Biochemist: Which surface does this minibinder cover? The target is a bacterial transcriptional activator domain-containing protein from an unclassified Aeromicrobium, possibly just one domain of it.

Target: MAVLHELDRTDAVVRGRHHSEWVATLDRLRARGRDDTGLALLLECMAAAEREAWATQGVPPQEYAHRAAVIHRRRRDYAAEVEVLERWIAACPEPRDPYSRLAVRLVKARRLRDAASQARRRA

Starting binder: SIVEELLKFRDKAQALEKEARRRLAEALARGDKEGIAEAQKALEVLKEPREFYLSAKEEIIKSQ

Structural biologist: A mostly helical surface. Both binder helices meet the target's W54, with the target's E50 and R51 nearby, while another patch includes its L7, D8 and D11. Every structure and outcome here is a prediction, with no binder made or assayed.

Biochemist: What does K18M do, in the binder's first helix?

Structural biologist: It ranks better and becomes the current lead. Lysine forms a salt bridge with target E50, whereas methionine packs against E50 and target A91. Binder R21 also gains a hydrogen bond to the A91 backbone. Nonpolar packing seems worth more here than the charge pair.

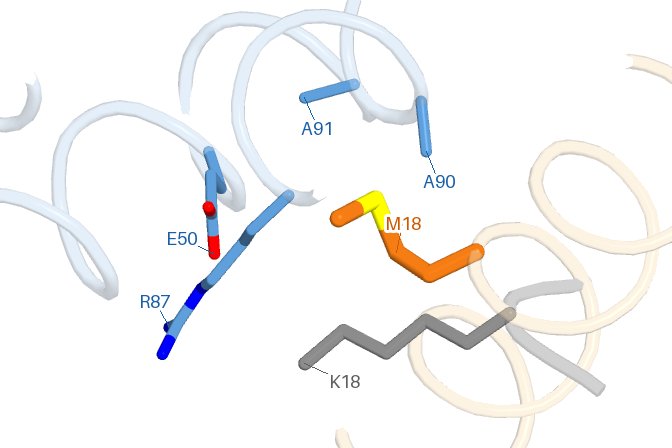
K18M beside target E50, R87, A90 and A91, with the old side chain gray, the new one orange and target residues blue. These views use one predicted model apiece and draw its polar contacts as dashes; some don't hold up in repeat predictions, and the text doesn't count them.

Biochemist: And Q14V, a turn earlier?

Structural biologist: Predicted binding is improved, so valine stays. Glutamine lies against target R51 and W54, and valine in this model touches only W54. A compact hydrophobic group may suit the tryptophan ring better than a flexible amide.

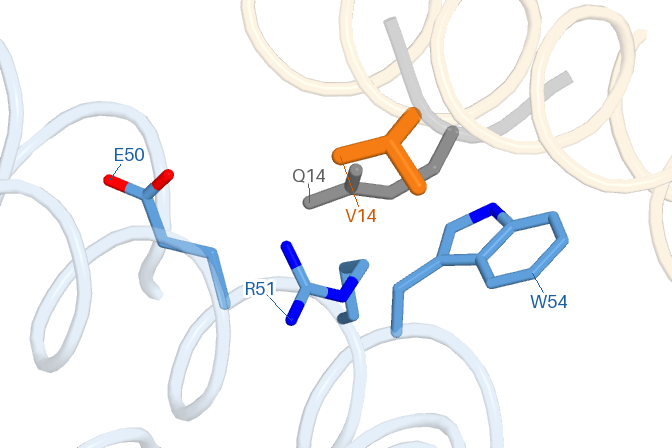
Q14V with target E50, R51 and W54.

Biochemist: What about R50I, in the second helix?

Structural biologist: That variant ranks worse, and arginine is kept. It rests against target W54 and Q57 and hydrogen-bonds to the backbone of target A55. Isoleucine touches the same residues but cannot make that bond, which may be part of the cost.

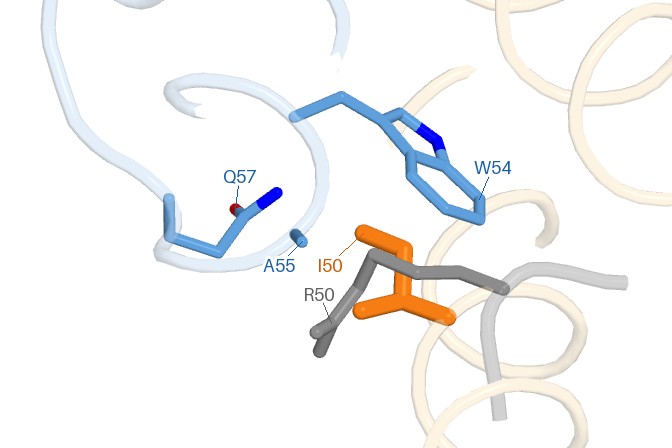
R50I with target W54, A55 and Q57.

Biochemist: Does reversing a charge with K47E matter?

Structural biologist: Predicted binding is essentially unchanged, so the current lead stands. Neither side chain makes lasting contact with the target.

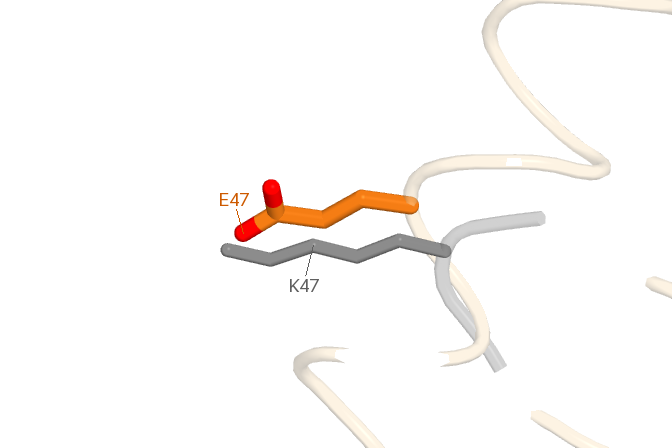
K47E, with no target residue near enough to draw.

Biochemist: How does A25I fare, farther along the first helix?

Structural biologist: The calculation favors it, and it joins the current lead. Alanine has no steady partner, but isoleucine reaches target I89 and A90. The larger side chain probably helps by extending the interface over this nonpolar patch.

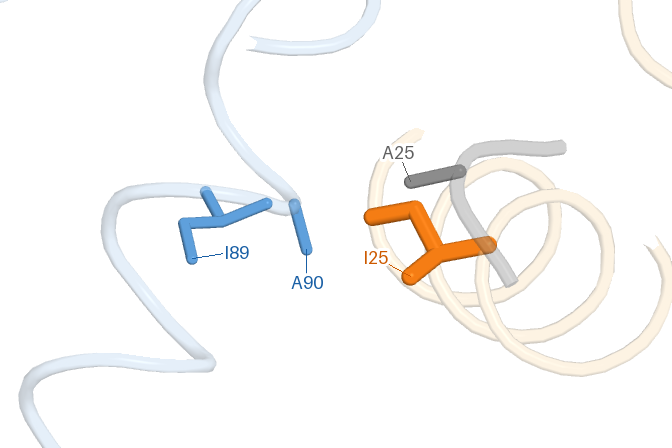
A25I with target I89 and A90.

Biochemist: And E38K, in the second helix?

Structural biologist: It ranks about the same and is not adopted. Neither glutamate nor lysine engages the target from there.

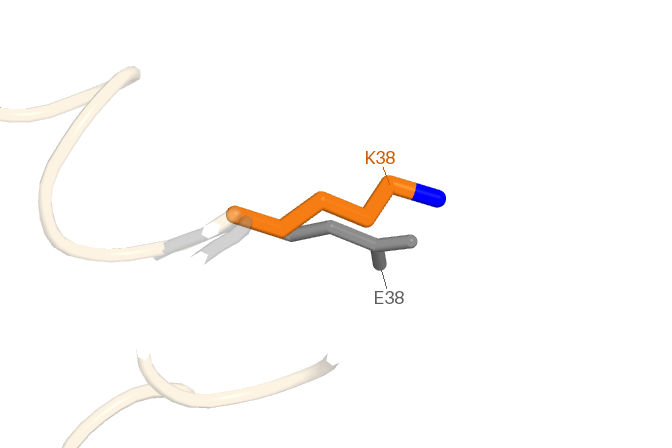
E38K, with no target residue within drawing range.

Biochemist: Suppose V14Q and M18R come together?

Structural biologist: The pair is predicted to bind far worse and is dropped. Glutamine adds a hydrogen bond to the backbone of target E50. Arginine forms a salt bridge with E50, but gives up methionine's packing on target R87 and A91 and puts its positive charge near R87. Binder R22 also loses its salt bridge to target E86, and binder Y53 its packing on target D11. Repulsion and lost packing plausibly contribute, though I can't divide the cost between the changes.

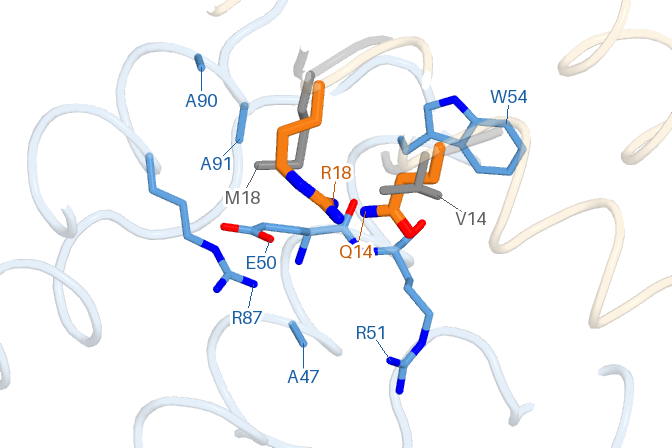
V14Q and M18R with target A47, E50, R51, W54, R87, A90 and A91.

Biochemist: What happens with E26A?

Structural biologist: The ranking hardly moves, and glutamate remains. Although next to binder I25, this position has no steady target contact with either residue.

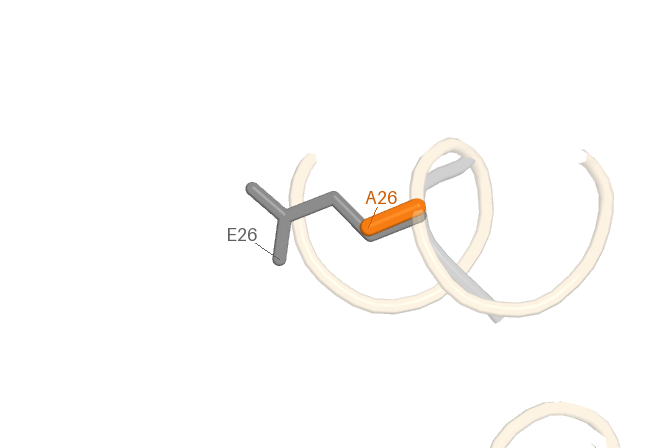
E26A, with no target residue close enough to show.

Biochemist: How about an aromatic ring, with R50Y?

Structural biologist: Predicted binding is reduced, so arginine stays. Tyrosine packs against target W54, A55 and Q57, hydrogen-bonding to Q57 and the A55 backbone. Elsewhere, binder R10 gains packing on target D11, while binder R21 loses touch with target C92. These contacts don't readily explain the result. Since isoleucine also ranks worse, arginine's charge or flexibility may matter more than any particular hydrogen bond.

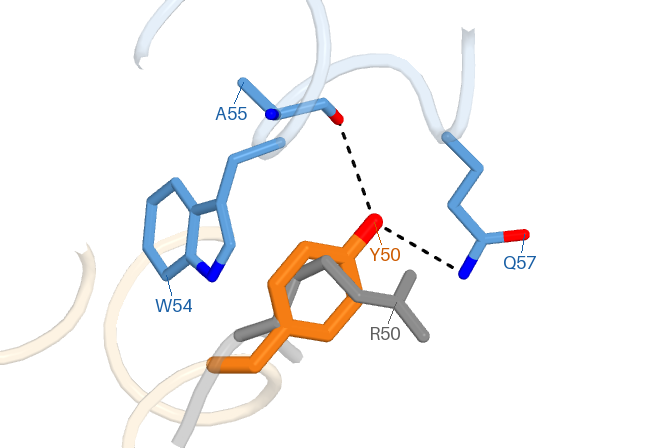
R50Y with target W54, A55 and Q57.

Biochemist: And K47E again, now that the current lead has I25?

Structural biologist: Once more the calculation shows no real preference, and lysine is retained. The position still has no stable partner on the target.

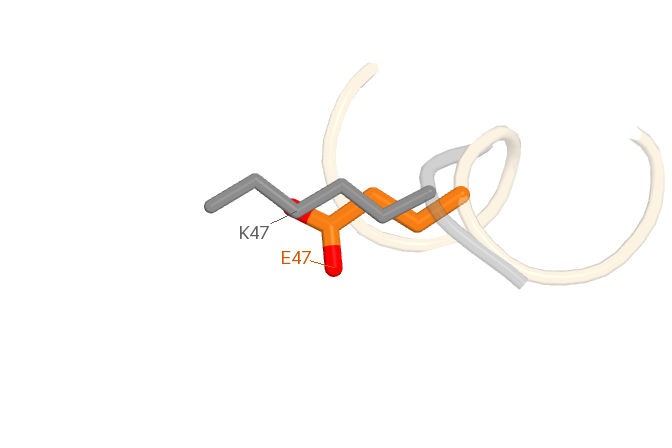
K47E in the I25 background, with no target residue near enough to draw.

Biochemist: What comes of E17T with K41R?

Structural biologist: Together they rank better, and both are carried forward. Threonine keeps glutamate's packing on target W54 but loses the hydrogen bond to it. Position 41 makes no steady target contact either way. Meanwhile, binder R50 gains hydrogen bonds to the backbone of target W54 and A55. A smaller, uncharged neighbor may let the binder settle around the tryptophan, but neither change is isolated, so the credit belongs to the pair.

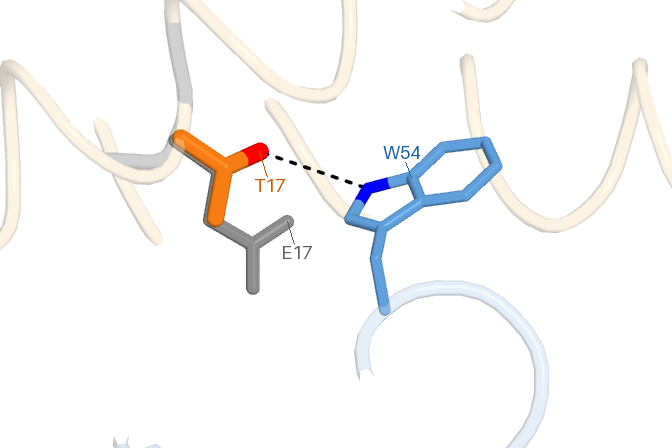
E17T with target W54.

Biochemist: What does R21W do, in the first helix?

Structural biologist: It is disfavored by the calculation and set aside. Arginine lies along target A90, C92 and P93, where a helix runs into a loop, and hydrogen-bonds to the backbone of target A91. Tryptophan keeps only the packing on A90 and P93. Backbone carbonyls at a helix end generally welcome a positive donor, which the rigid ring probably cannot replace.

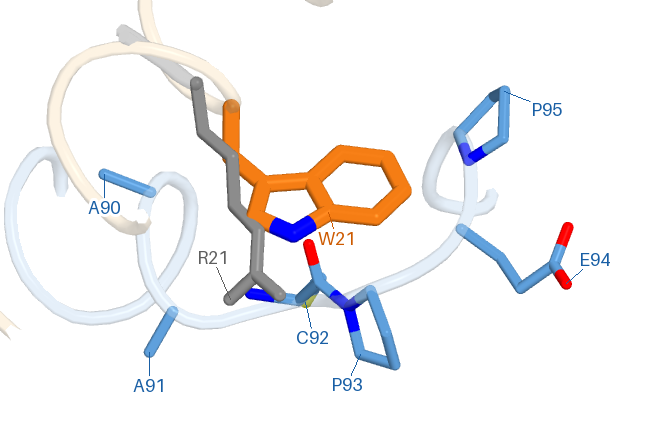
R21W with target A90, A91, C92, P93, E94 and P95.

Biochemist: And V14Q combined with I25A?

Structural biologist: This variant is predicted to bind worse, leaving the current lead intact. Valine here touches target R51 and W54, but glutamine only W54. Alanine loses isoleucine's contact with target I89, and binder M18 comes away from target R87. That agrees with the earlier separate gains from valine and isoleucine, without showing which reversal costs more.

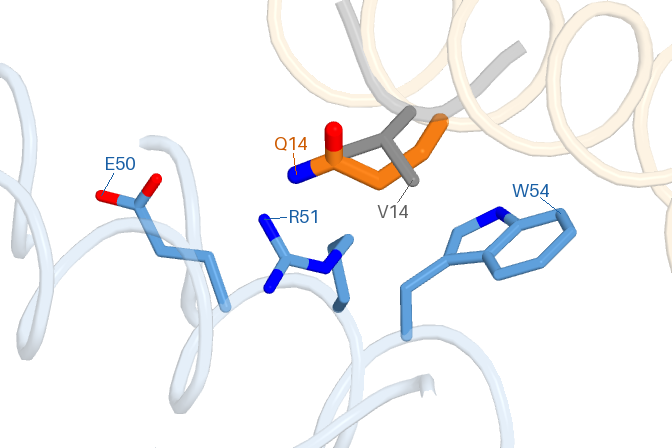
V14Q with target E50, R51 and W54.

Biochemist: What about K57D, toward the end of the second helix?

Structural biologist: It ranks worse and is not kept. Lysine packs on target L7 and forms a salt bridge with target D11, whereas aspartate retains only the packing. Binder I60 and I61 lose contact with that leucine, though binder Y53 gains it. An acid facing an acidic patch likely unsettles this end of the helix.

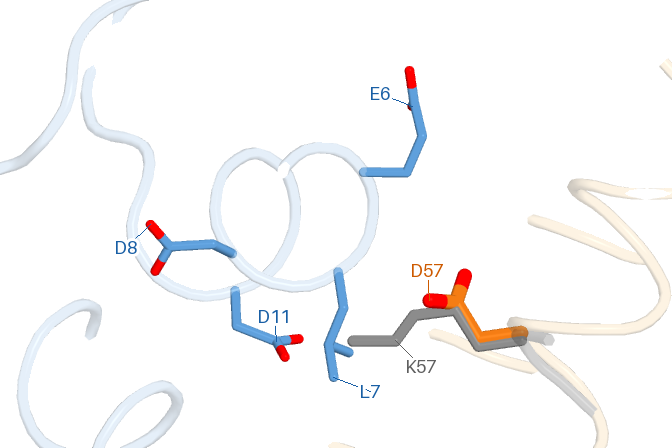
K57D with target E6, L7, D8 and D11.

Biochemist: And I61M, near the binder's C-terminus?

Structural biologist: Predicted binding is about the same, so isoleucine remains. It touches target L4, L7 and D8, while methionine touches only D8. The lost leucine contacts apparently cost little.

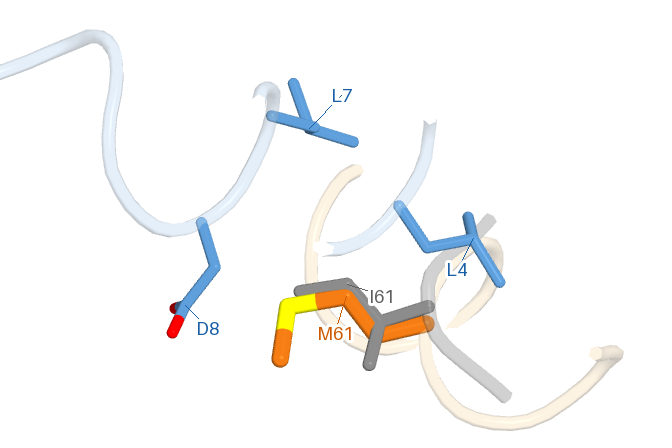
I61M with target L4, L7 and D8.

Biochemist: How do K57E and I61T do together?

Structural biologist: Predicted binding is reduced, and neither is adopted. Glutamate still touches target L7, but trades the salt bridge for a negative charge near target D8 and D11. Threonine keeps only target L4, and binder I60 loses target L7. The charge reversal is the likelier cause, given K57D, but threonine's share is unknown.

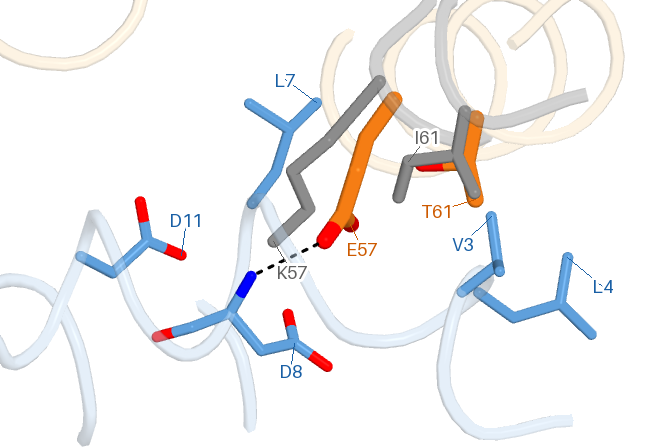
K57E and I61T with target V3, L4, L7, D8 and D11.

Biochemist: Which design comes out best overall?

Structural biologist: The one carrying Q14V, E17T, K18M, A25I and K41R. It ranks far better than the start, and its interface is predicted with confidence.

Final binder: SIVEELLKFRDKAVALTMEARRRLIEALARGDKEGIAEAQRALEVLKEPREFYLSAKEEIIKSQ

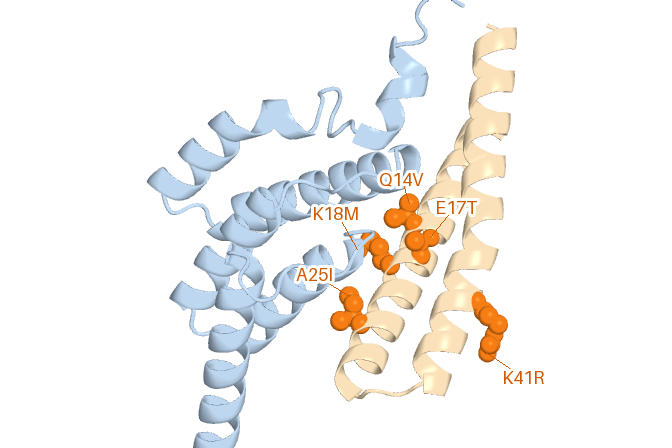
The final complex, with the target pale blue, the binder pale orange and side chains that differ from the start as orange spheres.

Biochemist: So what does this target want from a binder?

Structural biologist: The predictions favor close packing around target W54, supplied by binder R10, A13, V14, T17, R50 and Y53, with compact valine preferred to glutamine at 14. They also favor hydrophobic side chains along the target helix spanning R87 to A91: methionine at binder 18 and isoleucine at 25.

Positive charge is favored in particular places: binder R21 and R50 near target backbone carbonyls, and binder K57 opposite target D11. Binder R10 and R22 also pair with target acids, though neither is varied. The calculation disfavors an acid at binder 57, lysine or, as part of a pair, arginine at 18, tryptophan at 21, and isoleucine or tyrosine at 50. The changes at binder 26, 38 and 47, off the interface, make little predicted difference.